Side-chain changes in a minibinder for a subtilase toxin subunit

The target is the binding subunit of a subtilase family AB5 toxin from Escherichia: MKVWSALFLFMLVFTSPAKAEWTGDKTEGMYSEVMINKIHTGQFNSSPYFCLEAEQSEDKTIKACLLRNDSKWHPSFDTLYLQTMYFYTTGERIRLYYEPNVWSNEDFKKSLTSNALVGYSTCKEEACFGPRREKDK

The starting design is a minibinder of 70 residues: GEEVERRGYVFDFLFTDEDGNPYLIIMEFEIVDIGDYRDVYTYIYTYYFDADGNLTDSEYLSFDRRIKAR

Predicted starting complex, target first:
């Protein structure tokens, strides 16, 4: 009984709620008030991907891609693809979050980017909702 | 006349849910630029399928937004 009860309690400790973490917050960058100007979609090793290019100003652009089957960002693929096409179509300025140096294939990163798309925030009157990142450019 | 520009877009997205079943989202836009504003009308049709590709459910959502064009 005591041994069985201790085992049960031990299993309950192992089933504690997962820690809530902001994905990539220490490795992420962001660009605020960007407009998505270009979209590219394709397949890499038979896995779907999409890419975007966004412009903050004439001299300040950011590219980001998301591969469906590779990286910790893949659970958000469908959502981010929908959001990307939505914001591309509306033409509104938004905040874009990215993680640099995720995509390592040399031809892929030279042709496109090594940045992974992480997320978006909306902006109103130059104020964007969401956490800030140190790699804000 | 007044400077009004209208354009339409339709995108389709074929996704797979957590159970491996496909679902199709069709996003339709009508965009109307009037002066400094952009009115965006969005229509979203979602179709759910079972593993054999049979349609099992559908949903419809529409909304509009006005954003600053610049």
């Amino acid at each position: 009984m005591k041994v069985w009860s201790a085992l049960f309690l031990f299993m309950l400790v192992f089933t504690s709620p997962a820690k809530a973490e902001w994905t990539g917050d220490k490795t992420e960058g962001m660009y605020s008030e960007v407009m998505i100007n270009k979209i590219h979609t394709g397949q890499f090793n038979s896995s779907p991907y999409f890419c975007l290019e966004a412009e903050q100003s004439e001299d300040k652009t950011i590219k980001a891609c998301l591969l469906r089957n590779d990286s910790k960002w893949h659970p958000s693929f469908d959502t981010l693809y929908l959001q990307t096409m939505y914001f591309y179509t509306t033409g509104e300025r938004i905040r874009l979050y990215y993680e640099p140096n995720v995509w390592s294939n040399e031809d892929f990163k030279k042709s496109l980017t090594s940045n992974a798309l992480v997320g978006y925030s909306t902006c109103k009157e130059e104020a964007c909702f969401g956490p800030r990142r140190e790699k804000d450019k | 006349g007044e400077e009004v520009e209208r354009r339409g877009y339709v995108f389709d997205f074929l996704f797979t849910d957590e159970d491996g079943n496909p679902y199709l989202i069709i996003m339709e836009f009508e965009i109307v630029d009037i002066g400094d504003y952009r009115d965006v009308y969005t229509y979203i049709y979602t179709y759910y399928f079972d593993a054999d590709g049979n349609l099992t459910d559908s949903e419809y959502l529409s909304f509009d937004r006005r954003i600053k064009a610049r």

The site on the target comprises helical residues D78, Y81, L82, M85, Y86, Y88, T89 and T90, with loop residues R68, G91, E92 and T122. The binder faces it with four strands. All structures and binding changes described here are computed predictions, not experimental observations. Each trial is compared with the parent sequence, meaning the best design so far, and its mutations are carried forward only where stated.

Binder F13, on strand 1, rests against target Y81, L82 and M85. Is F13Y beneficial, detrimental or neutral?

It is predicted to be detrimental. The binder shifts, and Y13 keeps target Y81 but trades L82 and M85 for P48 and F77. The added hydroxyl may be a poor fit beside leucine and methionine.

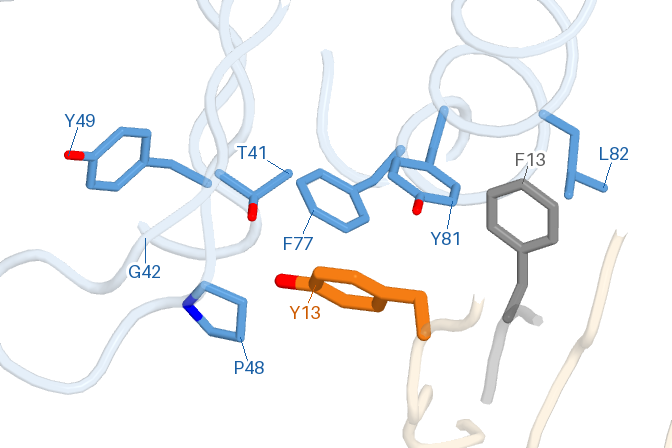
F13Y near target P48, F77, Y81 and L82, with the old side chain gray, the new one orange and target residues blue. Here and below, any dashes link polar atoms that lie close in one sampled model; a bond that most other predictions lack is treated as absent in the text.

The next trial pairs F13Y with R38K, on strand 3, where the arginine hydrogen-bonds to the backbone of target T90. True or false: this pair changes binding very little.

False; predicted binding deteriorates. K38 keeps the bond, while Y13, in a shifted pose, hydrogen-bonds to the backbone of target G42 and Y49. These new bonds apparently do not make up for leaving target L82 and M85.

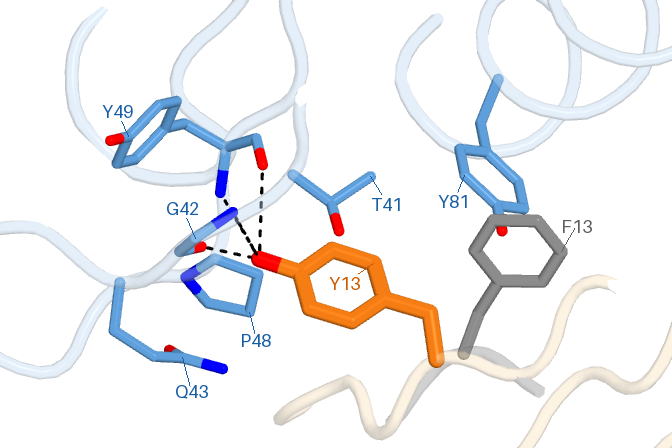
F13Y near target T41, G42, P48, Y49 and Y81, with the old binder laid onto the new pose.

Binder F29, on strand 2, lies against target Y86 and T89. Does F29Y weaken or strengthen the binder's grip?

It greatly weakens the predicted grip. Y29 keeps the same neighbors, though binder F11 loses target T89. So small a change in contacts hardly explains the loss; burying a hydroxyl without a partner is one possible cause.

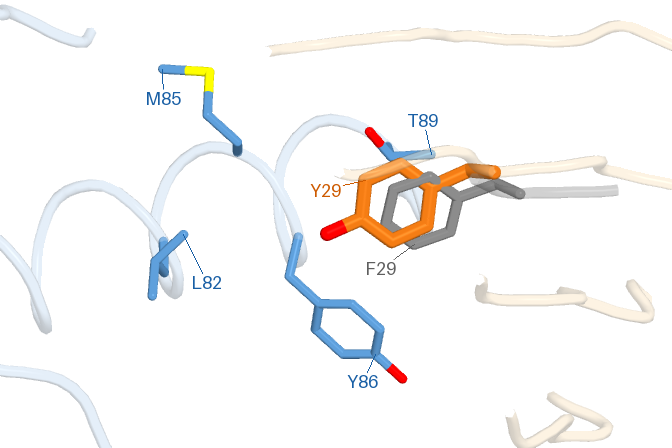
F29Y beside target L82, M85, Y86 and T89.

Binder M27, also on strand 2, touches target L82. Does the M27G version improve on the parent sequence?

No, computed binding declines. Glycine makes no lasting contact, the pose moves, and binder F13 and F15 both lose target L82. The methionine probably fills space that helps seat these rings, and glycine may also loosen the strand.

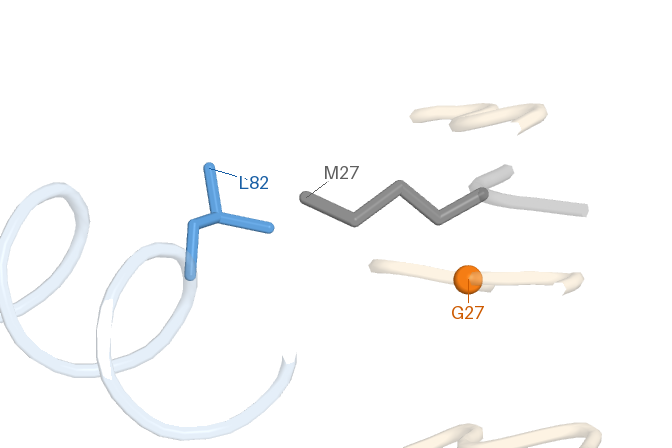
M27G beside target L82.

Binder F15, on strand 1, meets target D78 and L82, while binder R38 bonds to the backbone of target T90. Which label fits F15R with R38S: beneficial, detrimental or neutral?

Strongly detrimental, by prediction. No reliable bound arrangement emerges, so the new contacts are unknown. Losing the ring, the backbone bond or both could be responsible.

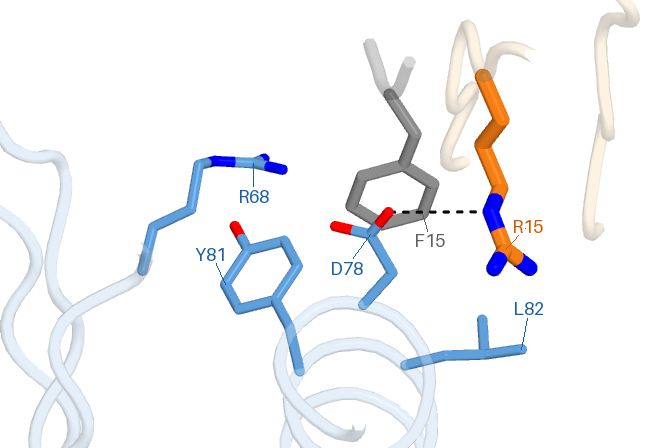
F15R with target R68, D78, Y81 and L82.

Binder R65, on strand 4, hydrogen-bonds to target Y86 and forms a salt bridge with target E92. True or false: R65W together with R38S leaves binding much the same.

False; modelled binding deteriorates sharply, and the binder cannot be placed with confidence. Tryptophan cannot form the salt bridge, and serine may be too short to reach target T90, but their effects cannot be separated here.

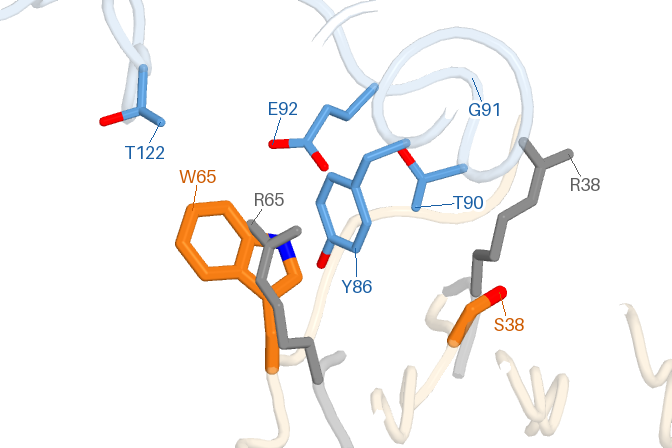
R65W and R38S with target Y86, T90, G91, E92 and T122.

Binder E30, on strand 2, has no persistent contact with the target. Does E30D weaken or strengthen the grip?

It strengthens the predicted grip, and E30D enters the parent sequence. D30, shorter but equally charged, also stays off the target, while binder T42 gains contact with target Y86. The effect may be indirect, as the contacts offer no clear explanation.

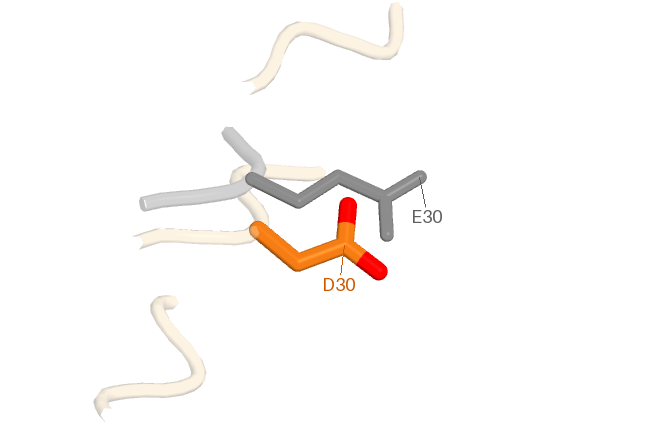
E30D, with no target residue close enough to be drawn.

Binder F11, on strand 1, sits against target M85 and T89, and binder V40, on strand 3, against target T90. Does a version with F11Y and V40Y bind better than the parent sequence?

No, predicted binding declines steeply. Y11 hydrogen-bonds to target T89 and Y40 to the backbone of target T90, but the pose shifts. Binder R38 loses its own bond to that backbone, and binder T42 and I67 lose target Y86 and E92, respectively. Crowding by the larger residue at 40 is plausible, though this trial isolates neither mutation.

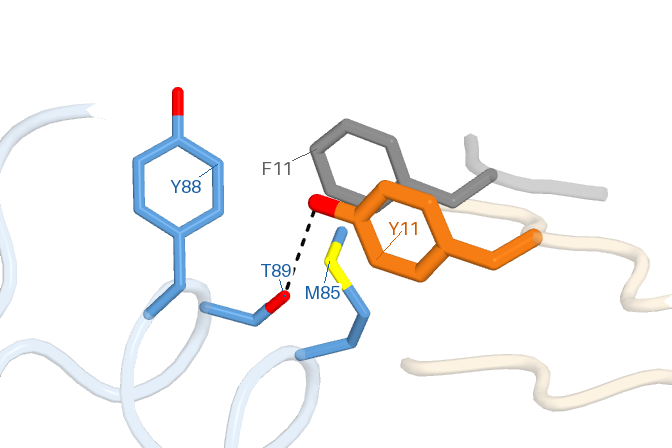
F11Y beside target M85, Y88 and T89.

In the parent sequence carrying D30, binder M27 touches target Y86. Is M27G beneficial, detrimental or neutral in this setting?

It is computed to be highly detrimental. G27 offers no steady contact, the binder moves, and its F13 again leaves target L82 and M85. This supports the idea that methionine helps hold the neighboring strand in position.

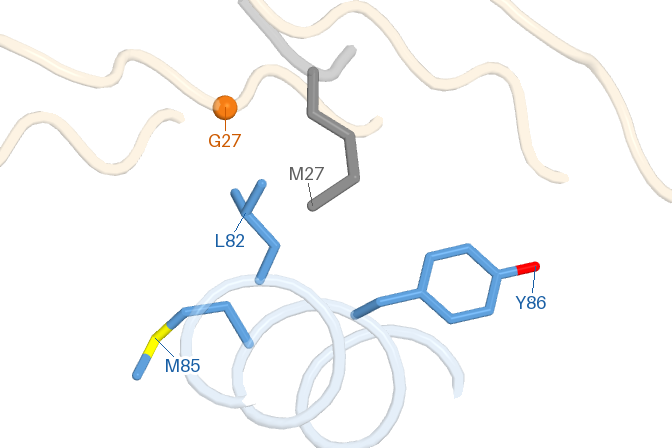
M27G beside target L82, M85 and Y86.

F13M puts a flexible, nonpolar side chain in place of the binder ring that touches target Y81, L82 and M85. True or false: binding changes very little.

False; predicted binding deteriorates greatly. The pose shifts, M13 reaches only target F77 and Y81, and binder M27 and T42 lose target Y86. Hydrophobicity alone seems insufficient here, and the ring's shape probably matters.

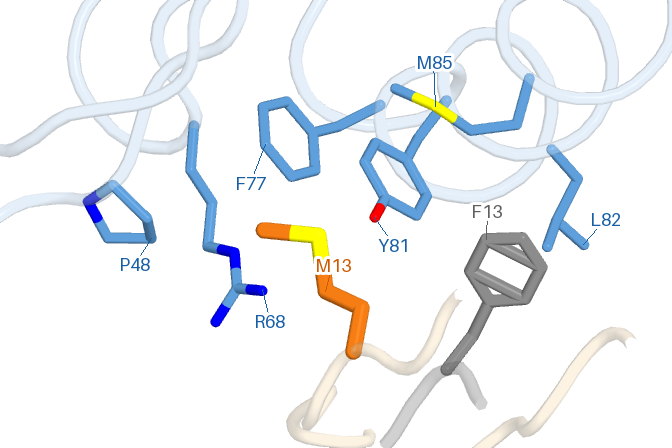
F13M near target F77, Y81, L82 and M85.

Binder Y9, on strand 1, leans on target T89, while binder F13 spans target Y81, L82 and M85. Do Y9I and F13L together weaken or strengthen the grip?

They weaken the modelled grip severely. In an altered pose, I9 only grazes target T89, and L13 retains just target Y81. Smaller aliphatic side chains may cover the helix less well than rings, although neither mutation can be blamed individually.

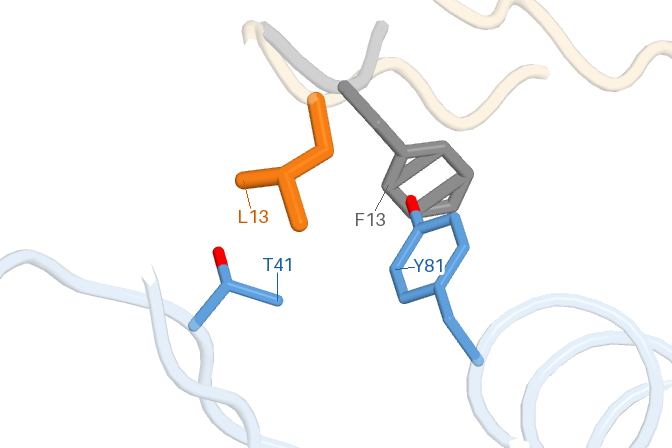
F13L near target T41 and Y81, with the old binder laid onto the new pose.

Binder F15 now lies against target D78 and Y81. Does the F15K version improve on the parent sequence?

No, expected binding falls a long way, and no dependable pose is found. Lysine could in principle pair with target D78, but the broad face of a ring seems to be worth more here than an opposite charge.

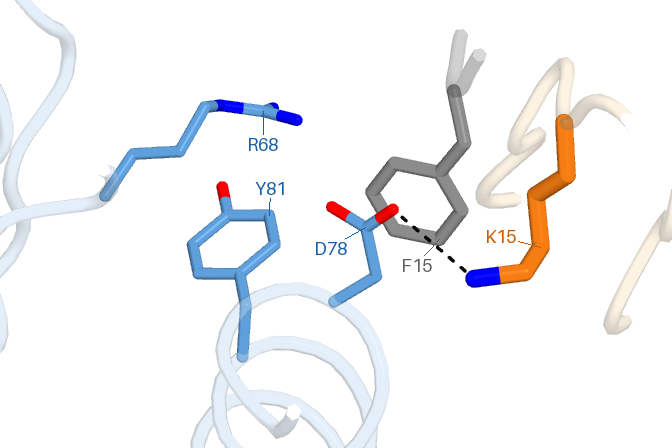
F15K with target R68, D78 and Y81.

Binder G8, on strand 1, makes no regular contact with the target, and binder F11 touches target M85 and T89. Is G8K with F11Y beneficial, detrimental or neutral?

The pair is predicted to be beneficial, and both mutations join the parent sequence. Y11 keeps the ring's contacts and adds a hydrogen bond to target T89. K8 has no steady partner on the target, but may stabilize the strand better than glycine. The result also makes V40Y the likelier culprit in the earlier pairing with F11Y.

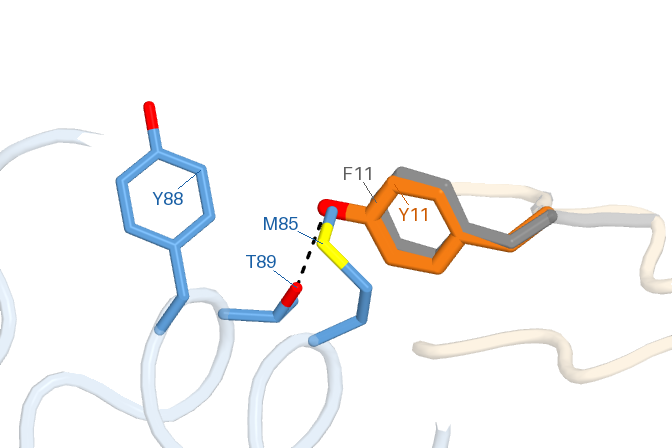
F11Y with target M85, Y88 and T89.

Binder F29 contacts target Y86 and T89, and binder R38 bonds to the backbone of target T90. True or false: F29E with R38W makes little difference to binding.

False; computed binding deteriorates badly, leaving no trustworthy pose to inspect. Burying a charge where a ring sat could be costly, as could replacing the arginine with a bulky tryptophan.

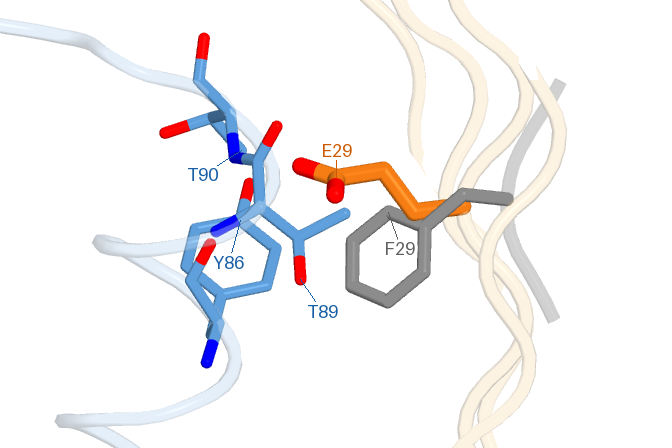
F29E near target Y86, T89 and T90, with the variant laid onto the earlier design's pose.

Binder F15 currently touches target D78, Y81 and L82, and binder F63, on strand 4, touches target Y86. Do F15E and F63T weaken or strengthen the grip?

They greatly weaken the predicted grip. E15 brings its negative charge close to target D78, and T63 loses steady contact, although binder R70 picks up target M35. Charge repulsion and lost aromatic packing may both contribute.

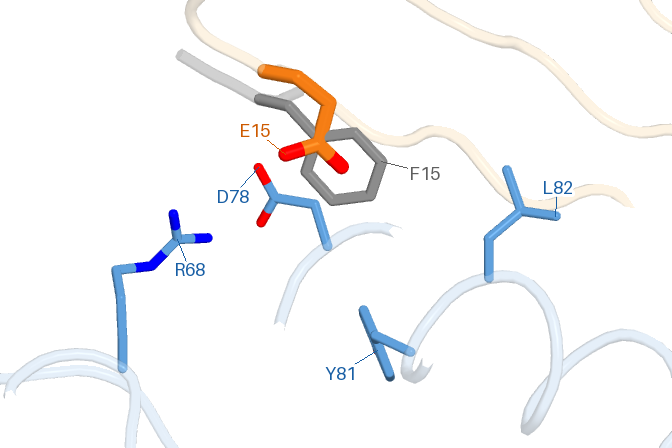
F15E beside target R68, D78, Y81 and L82.

Binder Y11 rests on target M85 and T89 and hydrogen-bonds to the latter. Does the Y11F version, which retains K8, bind better than the parent sequence?

No, predicted binding declines. F11 touches the same residues but cannot make the hydrogen bond. Because only the hydroxyl is removed, this trial indicates that it helps in its own right, probably through the bond to target T89.

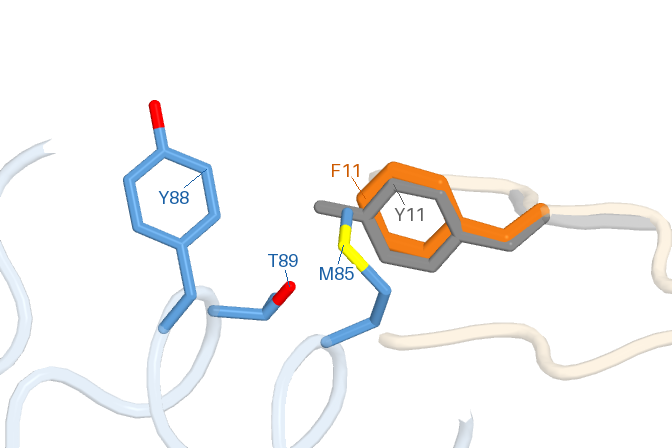
Y11F beside target M85, Y88 and T89.

Binder I25, on strand 2, touches target L82, while binder F49, on strand 3, has no lasting target contact. Are I25V and F49Y together beneficial, detrimental or neutral?

They are predicted to be beneficial, and both are kept. V25 still meets target L82, and binder Y49 stays off the interface. Valine may fit more comfortably, or tyrosine may suit the binder's own fold, but the contacts do not settle the matter.

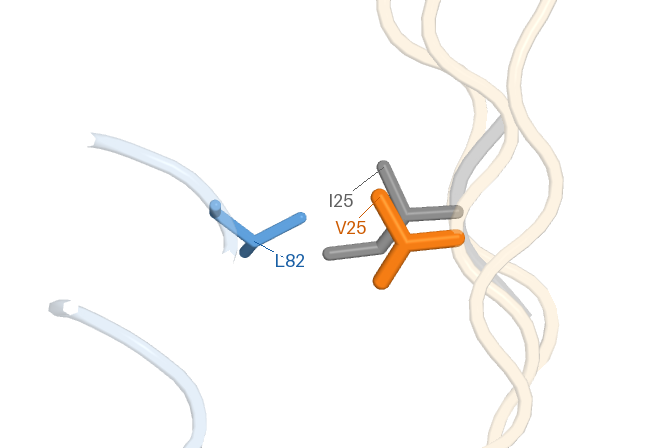
I25V beside target L82.

The best design overall carries G8K, F11Y, I25V, E30D and F49Y, has a confidently modelled interface, and is predicted to bind far better than the start: GEEVERRKYVYDFLFTDEDGNPYLVIMEFDIVDIGDYRDVYTYIYTYYYDADGNLTDSEYLSFDRRIKAR

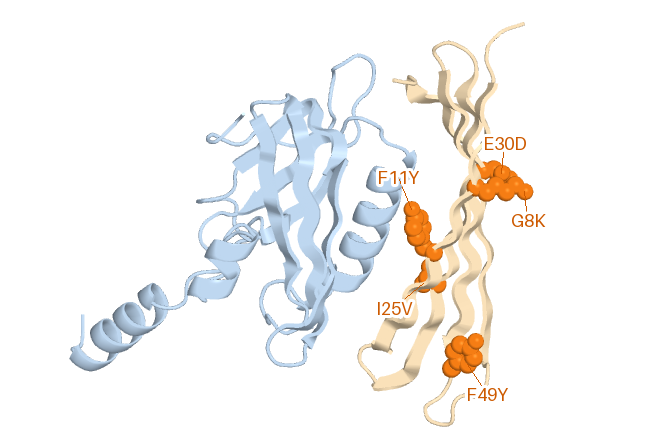
The whole final complex, with the target pale blue, the binder pale orange and side chains that differ from the start as orange spheres.

For this target, the predictions favor a sheet that lays aromatic and other nonpolar side chains along the helix. At its center they favor binder F13 against target Y81, L82 and M85, binder F15 against target D78, Y81 and L82, and binder F29 against target Y86 and T89. Binder M27 fills the space by target L82 and Y86, with a small branched residue sufficient at binder position 25. At binder position 11, tyrosine is preferred, its hydroxyl reaching target T89 while the ring stays in place.

Around this center, the favored design keeps binder R38 bonded to the backbone of target T90 and binder R65 paired with target Y86 and E92, along with packing from binder Y9, V40 and F63. These positions change only in paired mutations, so their individual importance is less certain. Changes away from the interface, such as E30D, can also improve predicted binding.

The predictions disfavor tyrosine at binder position 13 or 29, methionine at 13, glycine at 27 and a charge at 15. A new hydrogen bond appears to help when it leaves the nonpolar packing on the helix intact.